Designing a nanobody against Acidiplasma acylphosphatase

The target is acylphosphatase from Acidiplasma: MNCIHVIFYGNVQGIGFRAHIRARAISLGLYGWVKNLDDGSVESLICGDEDKIRELMKYAHKIPGAVIDRIVETPEKYDNINEFSIIH

The starting nanobody, numbered sequentially rather than by an antibody scheme: QVQLVESGGGPVEAGGSLRLSCAASGRTSSNYFMAWFRQAPGKEREFLSVLPEGVPYTSIADSVKGRFTMSRDPAKITVYLQMNGLKPEDTAVYYCAAYDVDGPFSSRSEARYADWGQGTQVTVSS

Structure prediction before any mutation:
């Protein structure tokens, strides 16, 4: 399955960012996970249809309270992920 | 900064199985990806599998899908590569590698990885 690995840098923790990403990812039929990192960034793996991945990435900029300074994306390929989870 | 030591290689007959181990020691980051690569004689290093820290999902190369499985010891200091249905084409030096999560390259690219083991030889006889 085609995926991107993403790190969101900025003011992205403590504002419900992971919950918003998960909810929208599910509504778009996307799979993967989202996780807070110790440096204050948010890490995510987002798998599925490329057009829907792009929609999620646009949505991330509109999450209330979020200030995204930088995004790092790399292409990835993962086996049979059938959910979108928050990793604690 | 992380020290990686592979073991479990050796000679094996075609159709056989081996399990490789990679022990990690030294400075531990909470966000390491652990991966397996191999290099056959005269070829470039080839990605096999990666396991991100803290998640239950592995990525695996199409060339070995269904035959090779990557896993982790519940104690979290050792990763494994279970290799089944081995073929002469699987003859190679097998490497364990690791990197911190924050980098520009895909986890499938050898350029992403800063820490490498010395390798363990697998030789599959026909």

No experiment stands behind these structures or binding outcomes; all are predictions.

Problem. Does glycine in place of Phe105, in the binder's CDR3, compromise recognition of the target?

Solution. No, predicted recognition improves, and this mutant becomes the incumbent, the design to beat. Both residues only graze target Thr74. Nearby, binder Pro104 gains contact with target Val72, while binder Ser106 loses a hydrogen bond to the backbone of target Pro75. Removing the ring may let the loop settle differently.

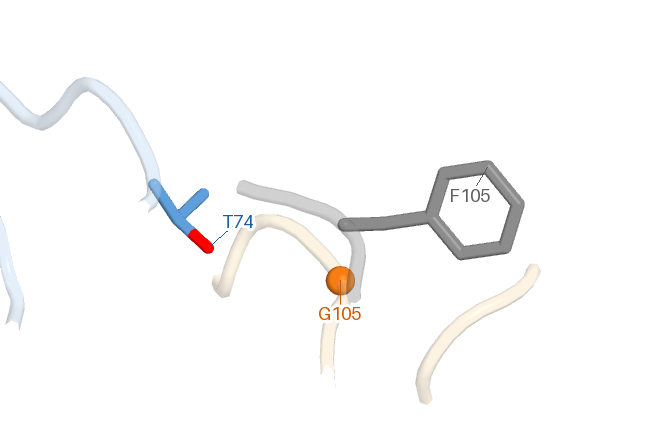
Glycine in place of Phe105 near target Thr74, with the old side chain gray, the new residue orange and the target blue. Each close-up shows one of several predicted models, with close polar atoms joined by dashes; the text follows the consensus of the predictions, so the two can differ.

Problem. State whether aspartate in place of Asn31, in CDR1, is favourable or unfavourable for binding.

Solution. Strongly unfavourable, the prediction says. Asn31 hydrogen-bonds to target Lys35 and Glu43 and rests against target Leu37; with aspartate, the binder cannot be placed reliably. Trading a hydrogen-bond donor for a negative charge beside Glu43 is a plausible cause.

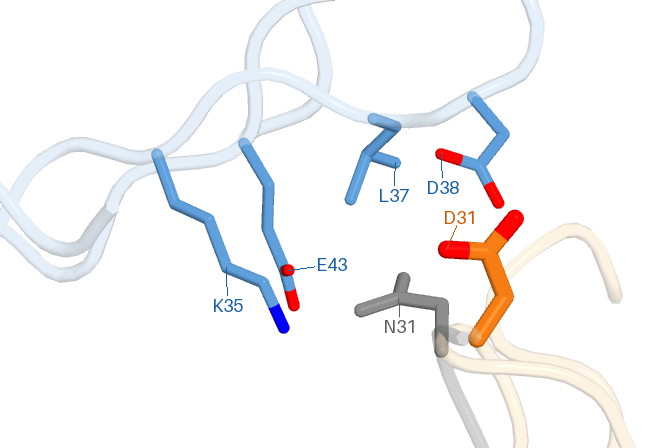
Aspartate in place of Asn31, overlaid on the earlier pose, with target Lys35, Leu37, Asp38 and Glu43.

Problem. Is tyrosine in place of Phe33, in CDR1, likely to make the binder stickier?

Solution. Yes, it is predicted to be far stickier, and the replacement is kept. Phenylalanine only brushes target His5 and Glu43. Tyrosine hydrogen-bonds to both and packs against Glu43, its added hydroxyl apparently supplying a partner for these polar side chains.

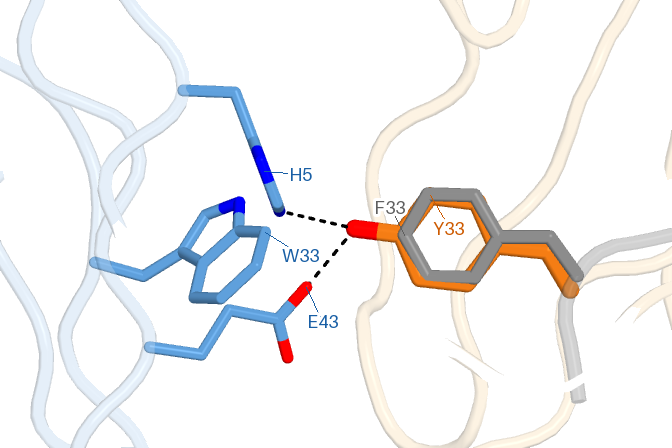
Tyrosine in place of Phe33, with target His5, Trp33 and Glu43.

Problem. Does the mutant with isoleucine in place of Pro52, in CDR2, bind less well than the incumbent?

Solution. Yes, far less well, as modelled. Either residue lies against target Trp33, but packing is lost between binder Tyr33 and target Glu43, and between binder Tyr57 and target Glu83. Proline's rigid ring may help position those tyrosines.

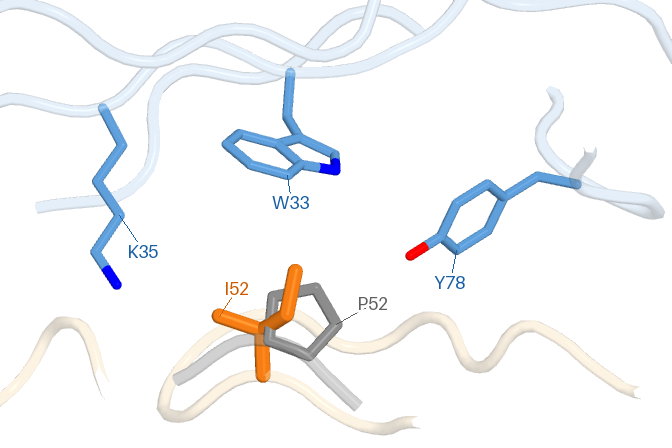
Isoleucine in place of Pro52, with target Trp33, Lys35 and Tyr78.

Problem. Does asparagine in place of the binder's Tyr33 weaken or strengthen the association?

Solution. It greatly weakens the predicted association. Tyrosine's hydrogen bonds to target His5 and Glu43 vanish, and asparagine finds no lasting contact. Though polar, it is probably too short to reach them.

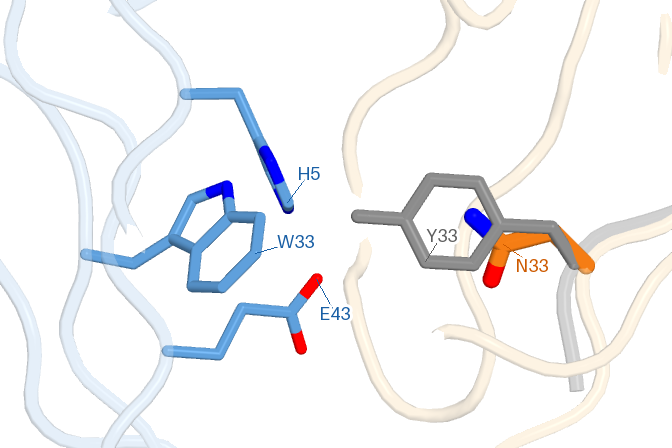
Asparagine in place of Tyr33, with target His5, Trp33 and Glu43.

Problem. Does the mutant with tryptophan in place of Arg108, in CDR3, lose affinity?

Solution. No, computed affinity is roughly preserved, though the incumbent keeps arginine. A hydrogen bond to the backbone of target Lys77 gives way to packing against target Pro75 and Glu76. Binder Ser106 regains its bond to Pro75, while binder Tyr33 loses packing against target Glu43. The gains and losses seem to cancel.

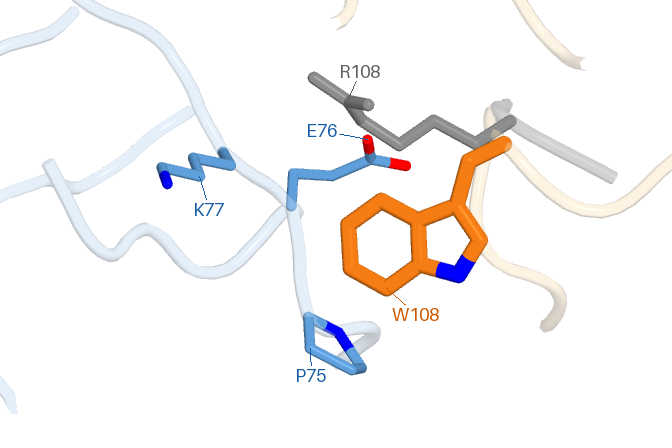
Tryptophan in place of Arg108, with target Pro75, Glu76 and Lys77.

Problem. Does isoleucine in place of the binder's Asn31 compromise recognition?

Solution. Yes, predicted recognition suffers badly. In the incumbent, Asn31 nestles against target Leu37 and Asp38; isoleucine holds no stable contact. Binder Tyr32 picks up Leu37, but binder Ser30 loses its hydrogen bond to Asp38, and binder Tyr33 and Tyr57 lose packing. This largely polar patch seems to prefer a neutral amide.

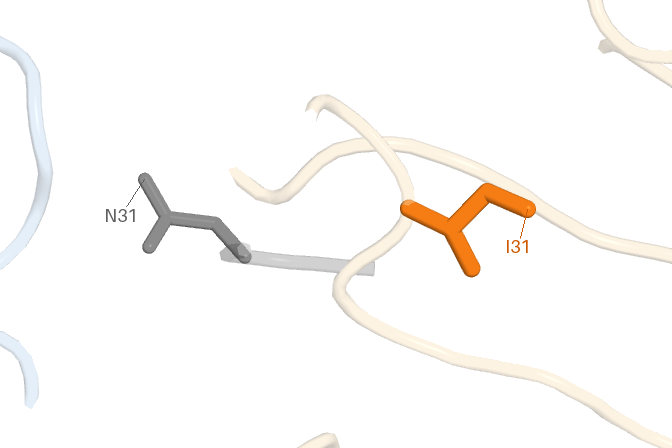
Isoleucine in place of Asn31, with the old binder overlaid on the new pose and no target residue near enough to draw.

Problem. State whether glycine in place of the binder's Arg108 is favourable or unfavourable for binding.

Solution. Highly unfavourable, by prediction. Arginine bonds to the backbone of target Lys77, whereas the glycine mutant yields no trustworthy pose. Since tryptophan is tolerated, the position may need a substantial side chain more than a charge.

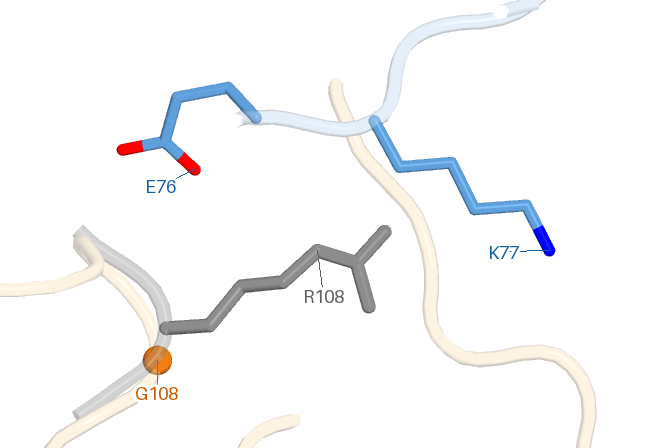
Glycine in place of Arg108, overlaid on the earlier pose, with target Glu76 and Lys77.

Problem. Is serine in place of Gly54, in CDR2, likely to make the binder stickier?

Solution. No, expected binding is about unchanged, and glycine stays. Glycine skims target Ile87; serine also skims target Lys35 and His88. Such glancing contacts apparently add little.

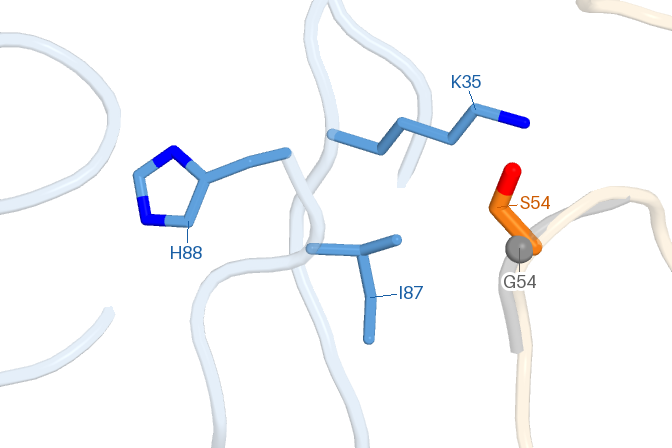
Serine in place of Gly54, with target Lys35, Ile87 and His88.

Problem. Does the mutant with threonine in place of Gly103, in CDR3, bind less well than the incumbent?

Solution. Yes, it is predicted to bind less well. Glycine lightly touches target Ile7, Tyr9 and Val72, while threonine keeps no consistent contact. A branched side chain may hinder the loop's close approach.

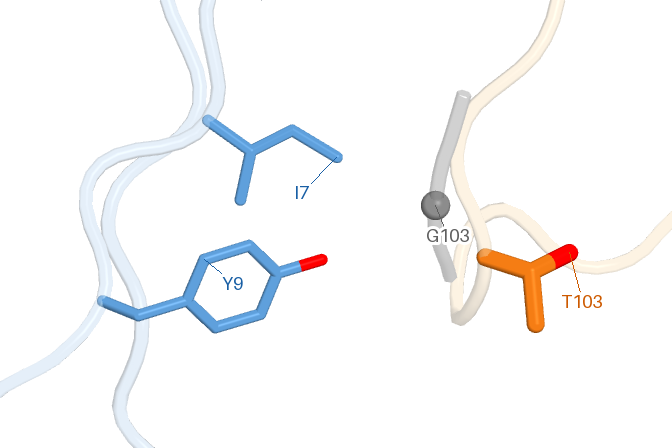
Threonine in place of Gly103, with target Ile7 and Tyr9.

Problem. Does tyrosine in place of Ser106, in CDR3, weaken or strengthen the association?

Solution. It strengthens the modelled association and joins the incumbent. Serine merely grazes target Thr74, Pro75 and Glu76, whereas tyrosine lies against Glu76. The backbone of binder Gly105 gains a hydrogen bond to Thr74, and binder Arg108 packs against target Lys77. These gains seem to outweigh two costs: binder Tyr57 loses packing with target Tyr78, and binder Asp62 nears the like-charged target Asp79.

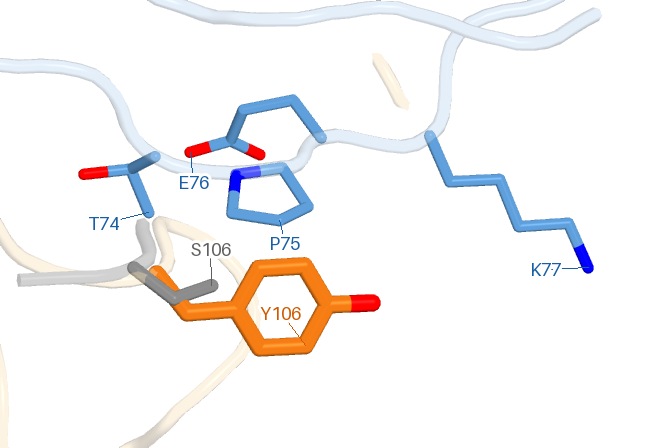
Tyrosine in place of Ser106, with target Thr74, Pro75, Glu76 and Lys77.

Problem. Does the mutant with glutamate in place of Ser107, in CDR3, lose affinity?

Solution. Yes, much predicted affinity is lost. Serine hydrogen-bonds to target Glu76 through both backbone and side chain. The mutant has no dependable pose, plausibly because one carboxylate would face another.

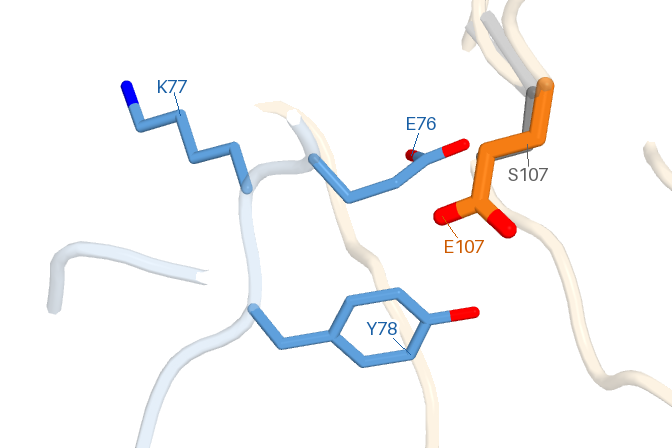
Glutamate in place of Ser107, overlaid on the earlier pose, with target Glu76, Lys77 and Tyr78.

Problem. Does leucine in place of Ser59, in CDR2, compromise recognition?

Solution. Yes, severely, in the prediction. Serine bonds to the backbone of target Lys77 and sits against target Tyr78; with leucine, the binder's placement becomes uncertain. Leucine lacks the hydroxyl and may be too bulky here.

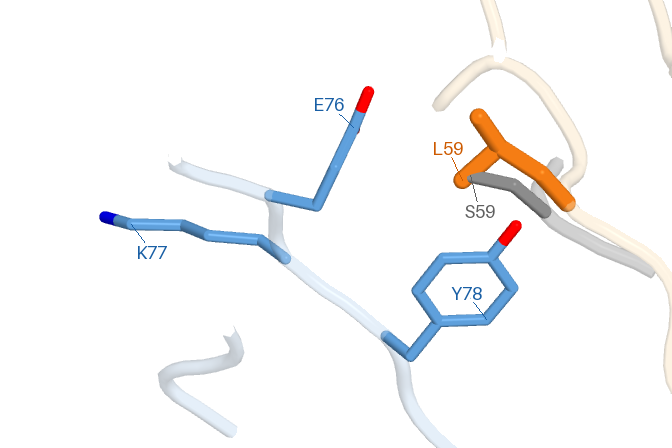
Leucine in place of Ser59, with target Glu76, Lys77 and Tyr78.

Problem. State whether glutamine in place of the binder's Gly105 is favourable or unfavourable for binding.

Solution. Very unfavourable, as computed. Glycine's backbone bonds to target Thr74, and no convincing complex emerges with glutamine. As phenylalanine also trails glycine, the loop probably benefits from glycine's smallness or backbone freedom.

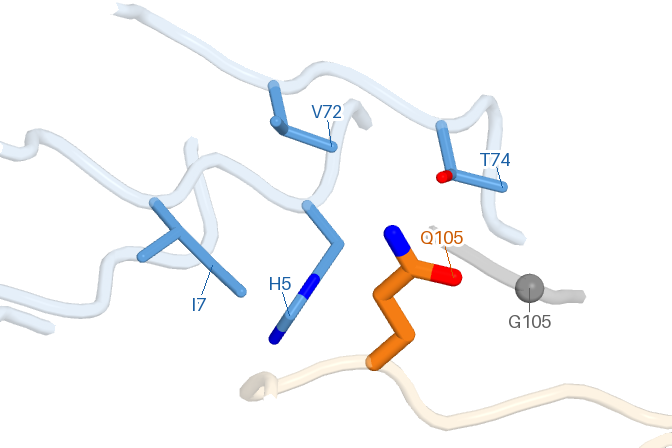
Glutamine in place of Gly105, overlaid on the earlier pose, with target His5, Ile7, Val72 and Thr74.

Problem. Is leucine in place of the binder's Tyr106 likely to make it stickier?

Solution. No, it is expected to be far less sticky. Leucine leans on target Thr74 and Pro75 instead of Glu76, and binder Arg108 loses its packing against target Lys77. Where the side chain packs seems to matter more than hydrophobicity alone.

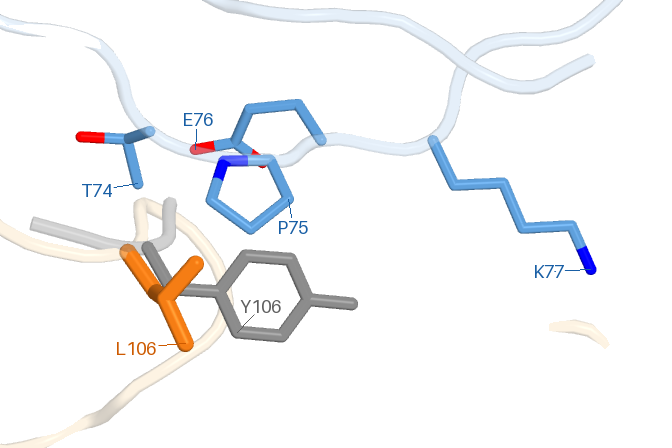
Leucine in place of Tyr106, with target Thr74, Pro75, Glu76 and Lys77.

Problem. Does the mutant with valine in place of the binder's Ser107 bind less well than the incumbent?

Solution. Yes, predicted binding is far poorer. Serine hydrogen-bonds to target Glu76, whereas valine leaves the pose unresolved. Neither valine nor glutamate offers a side-chain donor, which suggests that the small hydroxyl matters.

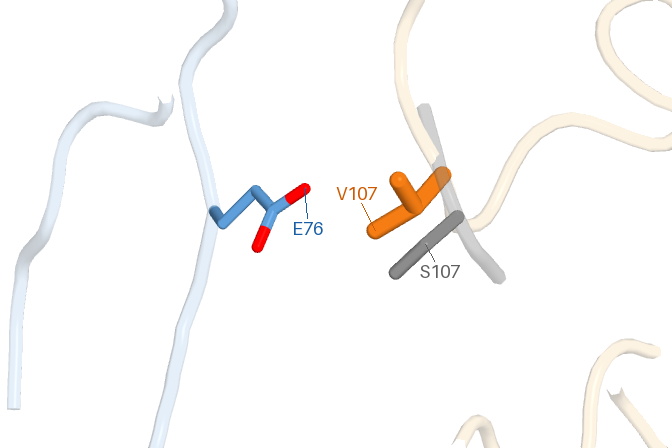
Valine in place of Ser107, with target Glu76.

The best design carries glycine in place of Phe105, tyrosine in place of Phe33 and tyrosine in place of Ser106. Its interface is confidently modelled, and it is predicted to bind far better than the starting nanobody.

Its sequence: QVQLVESGGGPVEAGGSLRLSCAASGRTSSNYYMAWFRQAPGKEREFLSVLPEGVPYTSIADSVKGRFTMSRDPAKITVYLQMNGLKPEDTAVYYCAAYDVDGPGYSRSEARYADWGQGTQVTVSS

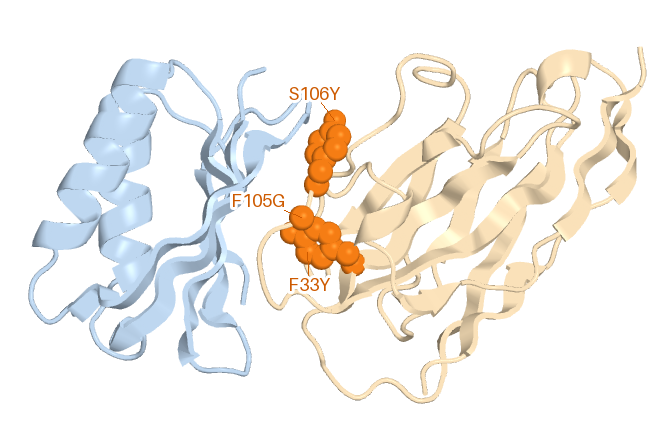
The final complex, with the target pale blue, the binder pale orange and the side chains that differ from the start as orange spheres.

What, then, does this target want? In CDR1, the predictions favour Tyr33, long enough to hydrogen-bond to target His5 and Glu43, and the neutral amide of Asn31 beside target Leu37 and Asp38. In CDR2, they favour Pro52 against target Trp33 and the small hydroxyl of Ser59 at the backbone of target Lys77. In CDR3, they favour glycines at 103 and 105, the ring of Tyr106 and the hydroxyl of Ser107 at target Glu76, and a large side chain at 108.

On the binder, they disfavour acids at 31 and 107, near the target's carboxylates; branched aliphatic side chains at 31, 52, 59, 106 and 107; added bulk at 103 and 105; and shortening the side chains at 33 and 108.